User: The target is a bacterial 2,3-diketo-5-methylthio-1-phosphopentane phosphatase: MNRNKQRKALVSDFDGTISKIDFFYFVIAKLLTESDIQPWLDYQEGKITHIEALTRIFKKIRLDKEDFHKLVLELPIEECFIDTVKYCNENNIDFYIVSAGADYYIKVILEHLKVQNLVKLISNKSCYSKEEGLQIIEPDKTSPFYSIEYGISKKLVVESVRKDSDFTVFAGDGRPDIEAARLADKVFAKDLLLDLCKEANIKAKELTSYGEILEYLKDE

The starting nanobody, numbered sequentially along the chain, is: EVQLVESGGGVVQPGGSLRLSCAASGFNIRLFDLYWYRQAAGIERELIASITSDGITEYVDSVKGRFTISRDNSENTMYLQMNSLRAEDTGLYYCTAIFYYGDSPKYRRSLEYWGQGTLVTVSS

Expert: Every structure and binding outcome here is a prediction, with no measurement behind it.

User: What happens with F99→Y/R109→T, in the nanobody's CDR3 loop?

Expert: The modelled interaction gets much weaker, so the starting design remains the current lead. F99 originally rests against target Y25 and A29, while R109 forms a salt bridge with target D191 and lies beside the positively charged K190. The double mutant cannot be placed reliably on the target, so neither mutation can be singled out.

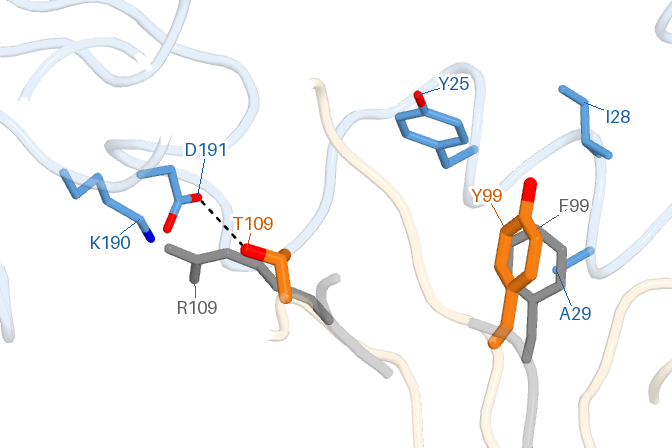
F99→Y/R109→T, with old side chains in gray, new ones in orange, and target Y25, I28, A29, K190 and D191 in blue. These views use one predicted model apiece and draw its polar contacts as dashes; a bond that most other predictions lack is treated as absent in the text.

User: What about R30→N, in CDR1?

Expert: This variant is predicted to bind far better and becomes the current lead. Both side chains touch target T33. Elsewhere, binder F99 gains contact with target I28, while binder G102 and D103 lose hydrogen bonds. A shorter, uncharged residue may let the loop settle more comfortably, but the contacts do not explain so large a gain.

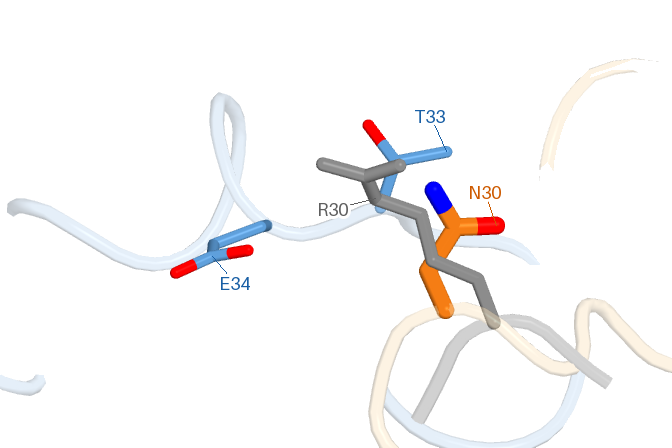
R30→N beside target T33 and E34.

User: With N30 carried forward, how does G102→S fare?

Expert: It comes out behind in the prediction and is dropped. This CDR3 glycine only grazes target Y25 and Q44, whereas serine makes a backbone hydrogen bond to Y25. However, binder D103 now sits near target D22, and repulsion between the two acids may outweigh the added contacts.

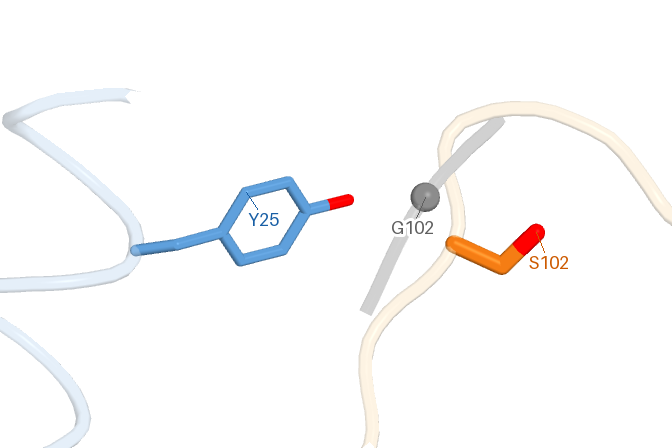
G102→S next to target Y25.

User: And G26→Y, in CDR1?

Expert: The mutation is predicted to be neutral, so G26 stays. Either residue hydrogen-bonds to target K30 through its backbone, and the ring adds no contact. Binder R109 loses the salt bridges it makes to target D22 and D173 in the current lead, suggesting that they contribute little.

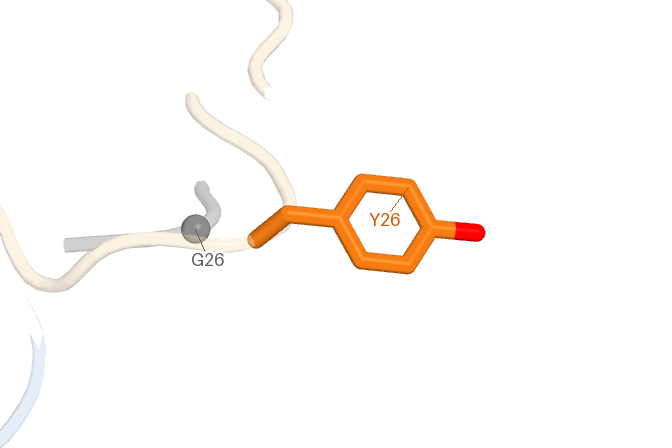
G26→Y, with no target residue near enough to be drawn.

User: What does K106→H do in CDR3?

Expert: Predicted binding is about the same, and K106 is kept. Histidine still touches target D195 but gives up the salt bridge. Binder Y107 loses its hydrogen bonds to target D191 and D195, while binder S104 picks up contacts with both, so the loop may compensate by rearranging.

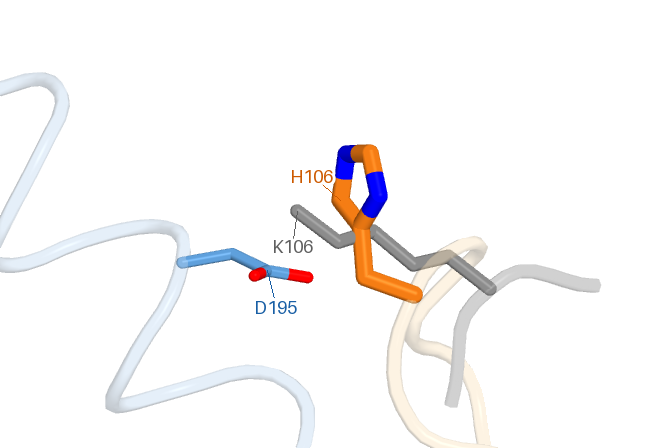
K106→H alongside target D195.

User: How about L111→F, further along that loop?

Expert: That is expected to hurt, so leucine stays. L111 lies against target I21, and phenylalanine reaches F26 and A29 as well. The extra contacts do not explain the loss, though a bulky, rigid ring may fit this hydrophobic patch less comfortably.

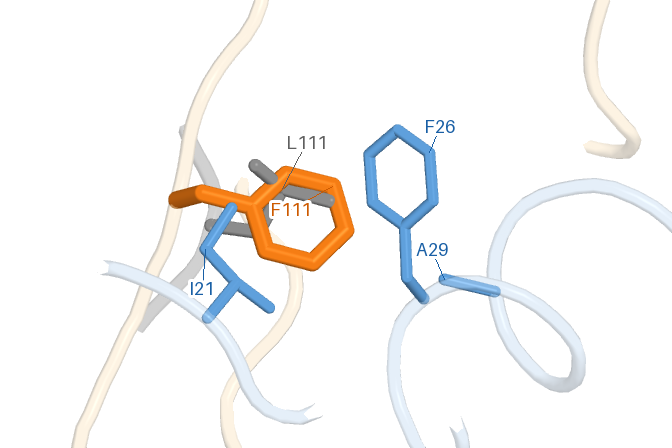
L111→F with target I21, F26 and A29.

User: What comes of F32→W/D103→K?

Expert: The modelled interaction gets stronger, and this variant becomes the current lead. In CDR1, tryptophan keeps phenylalanine's contact with target A29 and adds a hydrogen bond to its backbone, something an indole NH can offer and a phenyl ring cannot. In CDR3, D103 hardly engages the target, whereas lysine pairs with target D22 and leans on L192. Binder N28 and G102 also gain backbone hydrogen bonds. Both mutations make chemical sense, but this step cannot divide the credit.

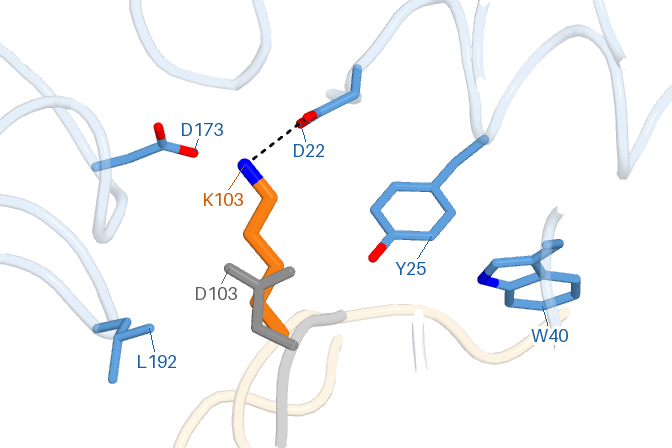
D103→K among target D22, Y25, W40, D173 and L192.

User: On that background, what about L31→Y/Y107→K?

Expert: The pair is predicted to bind worse and is set aside. Binder L31 nestles among target I28, T33, E34 and I37; tyrosine keeps much of that packing and adds hydrogen bonds to the target backbone. Binder Y107 lies across target D191, L192 and D195, hydrogen-bonding to D195, while lysine finds no lasting partner. The neighbouring K106 loses its salt bridge too. Losing Y107 is the likelier cause, although the effects are not separated here.

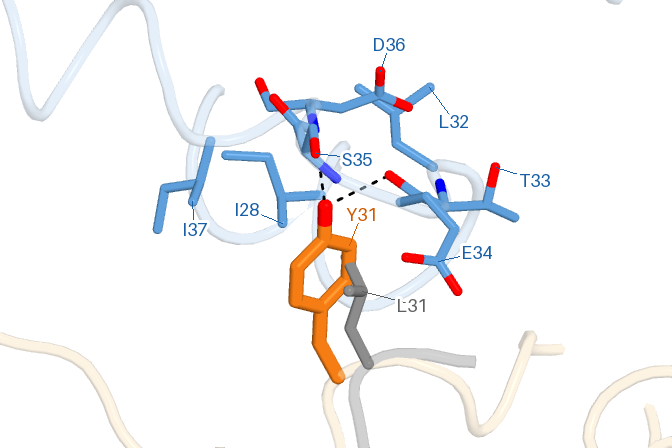
L31→Y near target I28 and the stretch from L32 to I37.

User: What if the mutation is F99→I?

Expert: It is predicted to be strongly deleterious, so F99 remains. Phenylalanine spans I28 and A29 on a target helix, but isoleucine reaches only A29. Other contacts shift too, with binder N30 leaving target T33 and binder G102 losing its bond to target Y25. Hydrophobicity alone seems insufficient here; the ring's reach and flat shape probably matter.

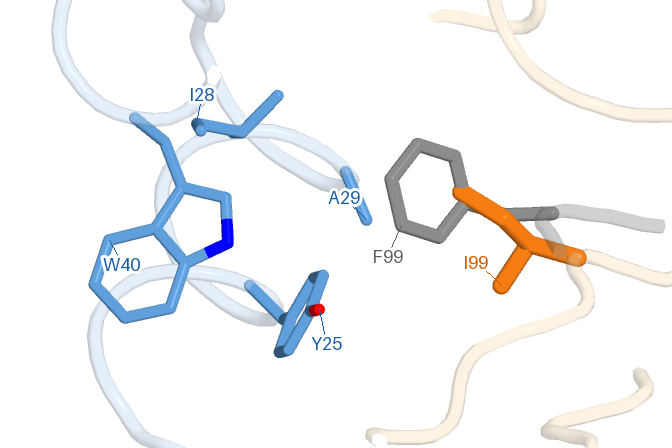
F99→I facing target Y25, I28, A29 and W40.

User: And Y101→I/G102→M?

Expert: This variant falls far behind in the prediction, leaving the current lead in place. Y101 normally sits against target I21 and Y25 and hydrogen-bonds to the backbone of K20, while the backbone of binder G102 bonds to target Y25. No dependable bound arrangement emerges for the mutant. Removing the tyrosine or crowding the glycine position could each be responsible.

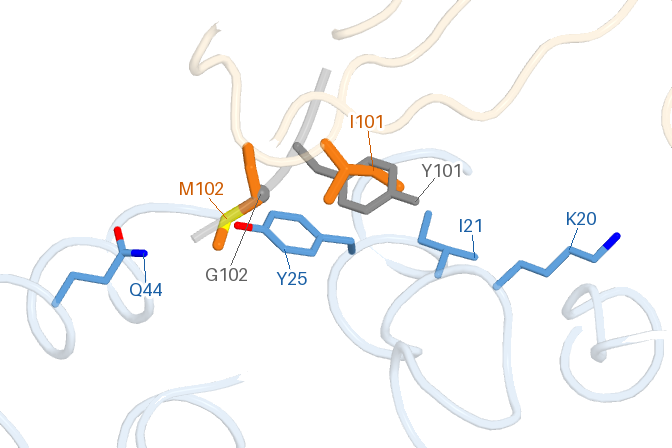
Y101→I/G102→M with target K20, I21, Y25 and Q44.

User: How does Y107→S compare?

Expert: The modelled interaction gets weaker, and Y107 is retained. Serine merely brushes target D191, giving up the ring's packing and its hydrogen bond to D195. Binder K106 and R109 also lose their salt bridges to target D195 and D191. The tyrosine plausibly both covers this acidic patch and holds its charged neighbours in position.

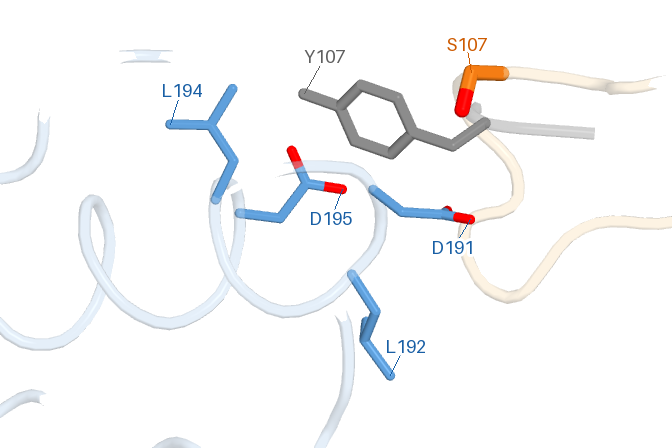
Y107→S beside target D191, L192, L194 and D195.

User: Back in CDR1, what does F27→L/N28→G do?

Expert: It is expected to hurt a great deal, so neither mutation is kept. F27 rests on target K30, and binder N28 hydrogen-bonds to the backbones of target K30 and L31. Their replacements make only glancing contact, and binder G26 loses its bond to K30 as well. A smaller side chain next to a flexible glycine may loosen this whole segment.

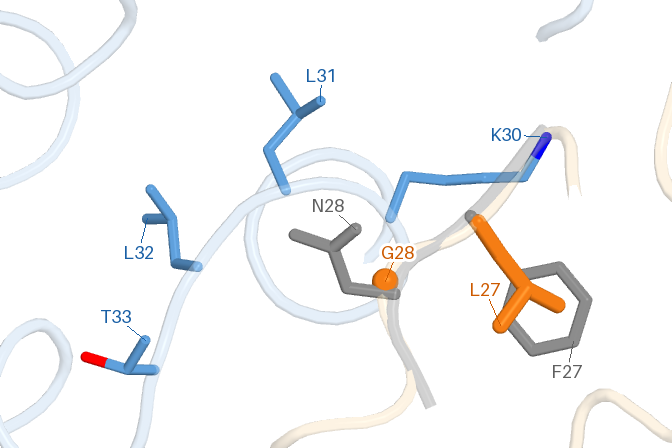
F27→L/N28→G along target K30, L31, L32 and T33.

User: What about Y101→M?

Expert: Methionine is predicted to bind far worse, so tyrosine stays. Contact with target I21 and Y25 survives, but the hydrogen bond to the K20 backbone disappears, as does the backbone pairing of binder N28 with target K30. This suggests the site needs tyrosine's ring, its hydroxyl or both, beyond simple nonpolar bulk.

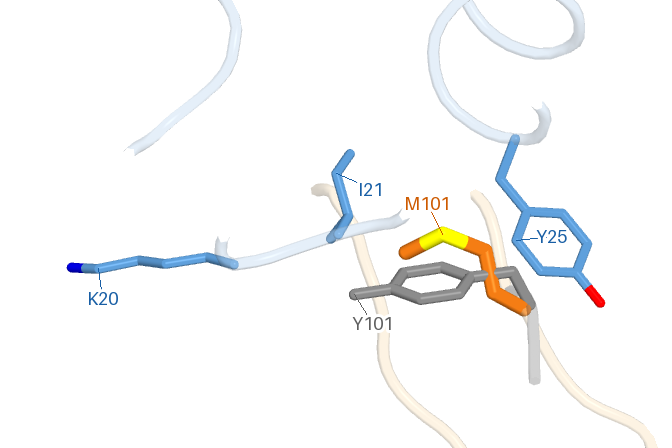
Y101→M near target K20, I21 and Y25.

User: And K103→V?

Expert: It comes out about level in the prediction, and the current lead keeps K103. Valine gives up the salt bridge to target D22 and the contact with L192, and only skims Y25. That bridge therefore looks dispensable. The earlier gain from F32→W/D103→K may owe more to the tryptophan, or to removing an acid near target D22.

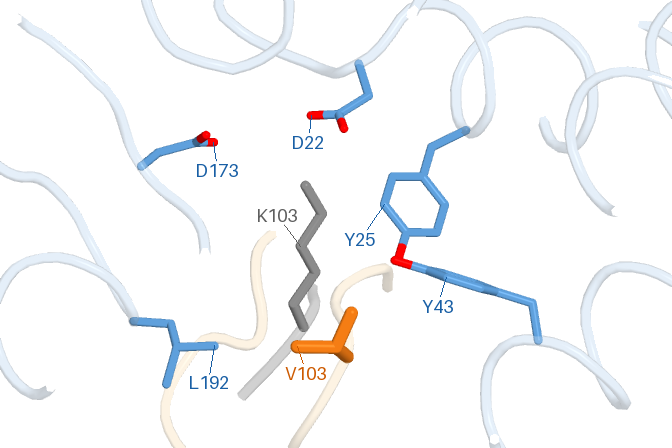
K103→V among target D22, Y25, Y43, D173 and L192.

User: How does N28→W/N30→M turn out?

Expert: The modelled interaction becomes much weaker, and the pair is discarded. Methionine keeps N30's contact with target T33 and adds E34, but tryptophan loses N28's hydrogen bonds to the target backbone. Binder G26 also loses its bond to target K30, and binder L111 leaves target I21. Together with the glycine variant, this hints that N28 matters, though it is never changed alone.

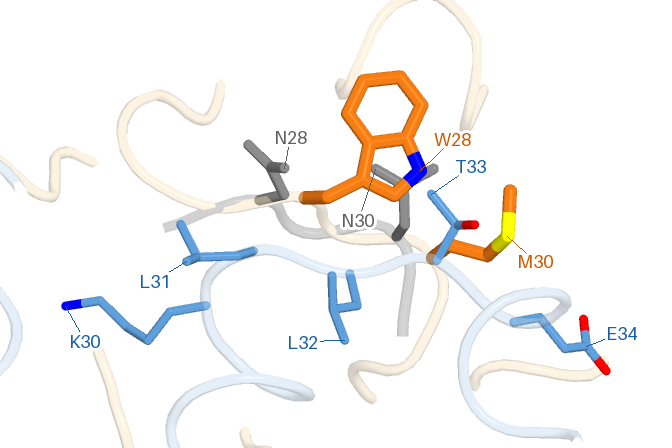
N28→W/N30→M along target K30 through E34.

User: What is the effect of G102→S/Y107→P?

Expert: The combination is predicted to be highly deleterious and is not adopted. Serine preserves the backbone bond to target Y25 and adds a hydrogen bond to D191. Proline, however, holds none of the tyrosine's contacts, and binder K106 again loses its bridge to target D195. Proline may also distort the loop, and serine may share the blame, given its earlier result alone.

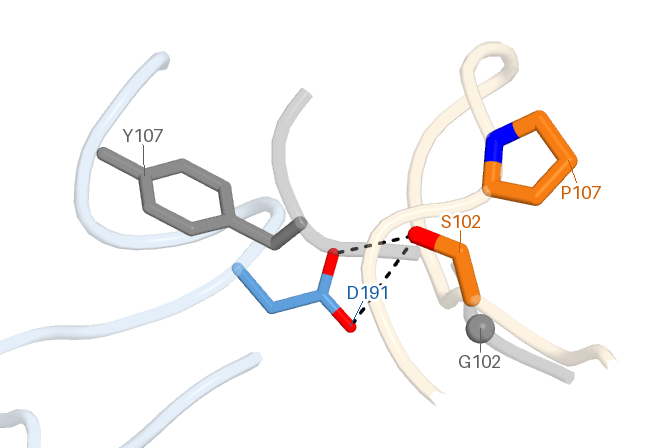
G102→S/Y107→P near target D191, with the old binder laid onto the new pose.

User: And W32→Y/Y107→D?

Expert: This pair is predicted to bind much worse, so the current lead stands. Tyrosine at binder position 32 keeps the hydrogen bond to target A29's backbone but loses tryptophan's packing. Aspartate at 107 scarcely reaches target D191, and binder K106's salt bridge breaks. An acid facing target D191 and D195 is probably repelled, though either mutation could contribute.

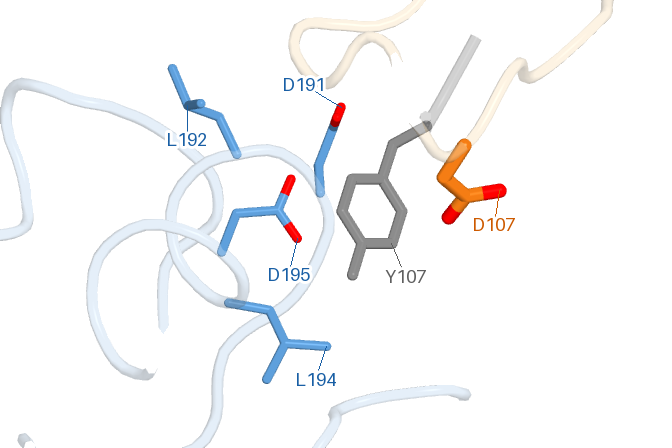
Y107→D facing target D191, L192, L194 and D195.

User: Which design ranks highest overall?

Expert: The one carrying R30→N/F32→W/D103→K, which is predicted to bind far better than the start, with a confidently modelled interface. Its sequence is: EVQLVESGGGVVQPGGSLRLSCAASGFNINLWDLYWYRQAAGIERELIASITSDGITEYVDSVKGRFTISRDNSENTMYLQMNSLRAEDTGLYYCTAIFYYGKSPKYRRSLEYWGQGTLVTVSS

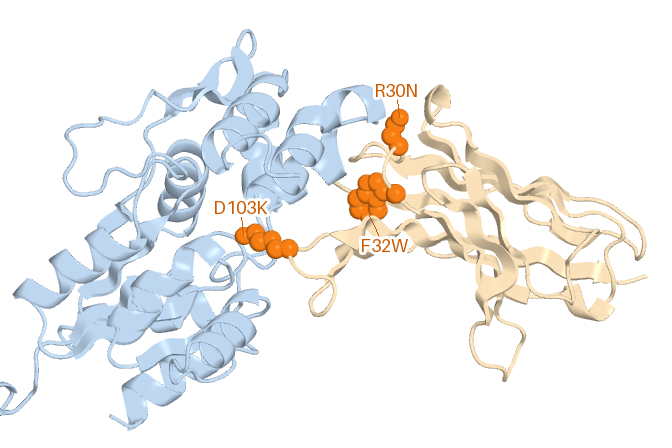
The whole final complex, with the target in pale blue, the binder in pale orange and the side chains that differ from the start as orange spheres.

User: So what does this target want from a binder?

Expert: The predictions favor aromatic CDR3 residues on two patches. Binder F99 and Y101 cover target I21, Y25, I28 and A29, with Y101 also bonding to the K20 backbone, while binder Y107 covers target D191, L192 and D195.

In CDR1, they favor asparagine over arginine at position 30, the clearest single gain. They also support F27 against target K30, a compact hydrogen-bonding N28, a nonpolar L31, and W32 against target A29, although that evidence comes from paired mutations. Binder positions 26, 103 and 106 look more tolerant, and the salt bridges from 103 and 106 can each be lost at little predicted cost.

The changes to avoid are replacing the rings at binder positions 99, 101 or 107 with nonaromatic side chains, enlarging G102 or L111, and probably placing acids near target D22, D191 or D195. Extra contacts alone do not reliably improve predicted binding; side chains that fit while preserving the existing packing and backbone hydrogen bonds appear to matter more.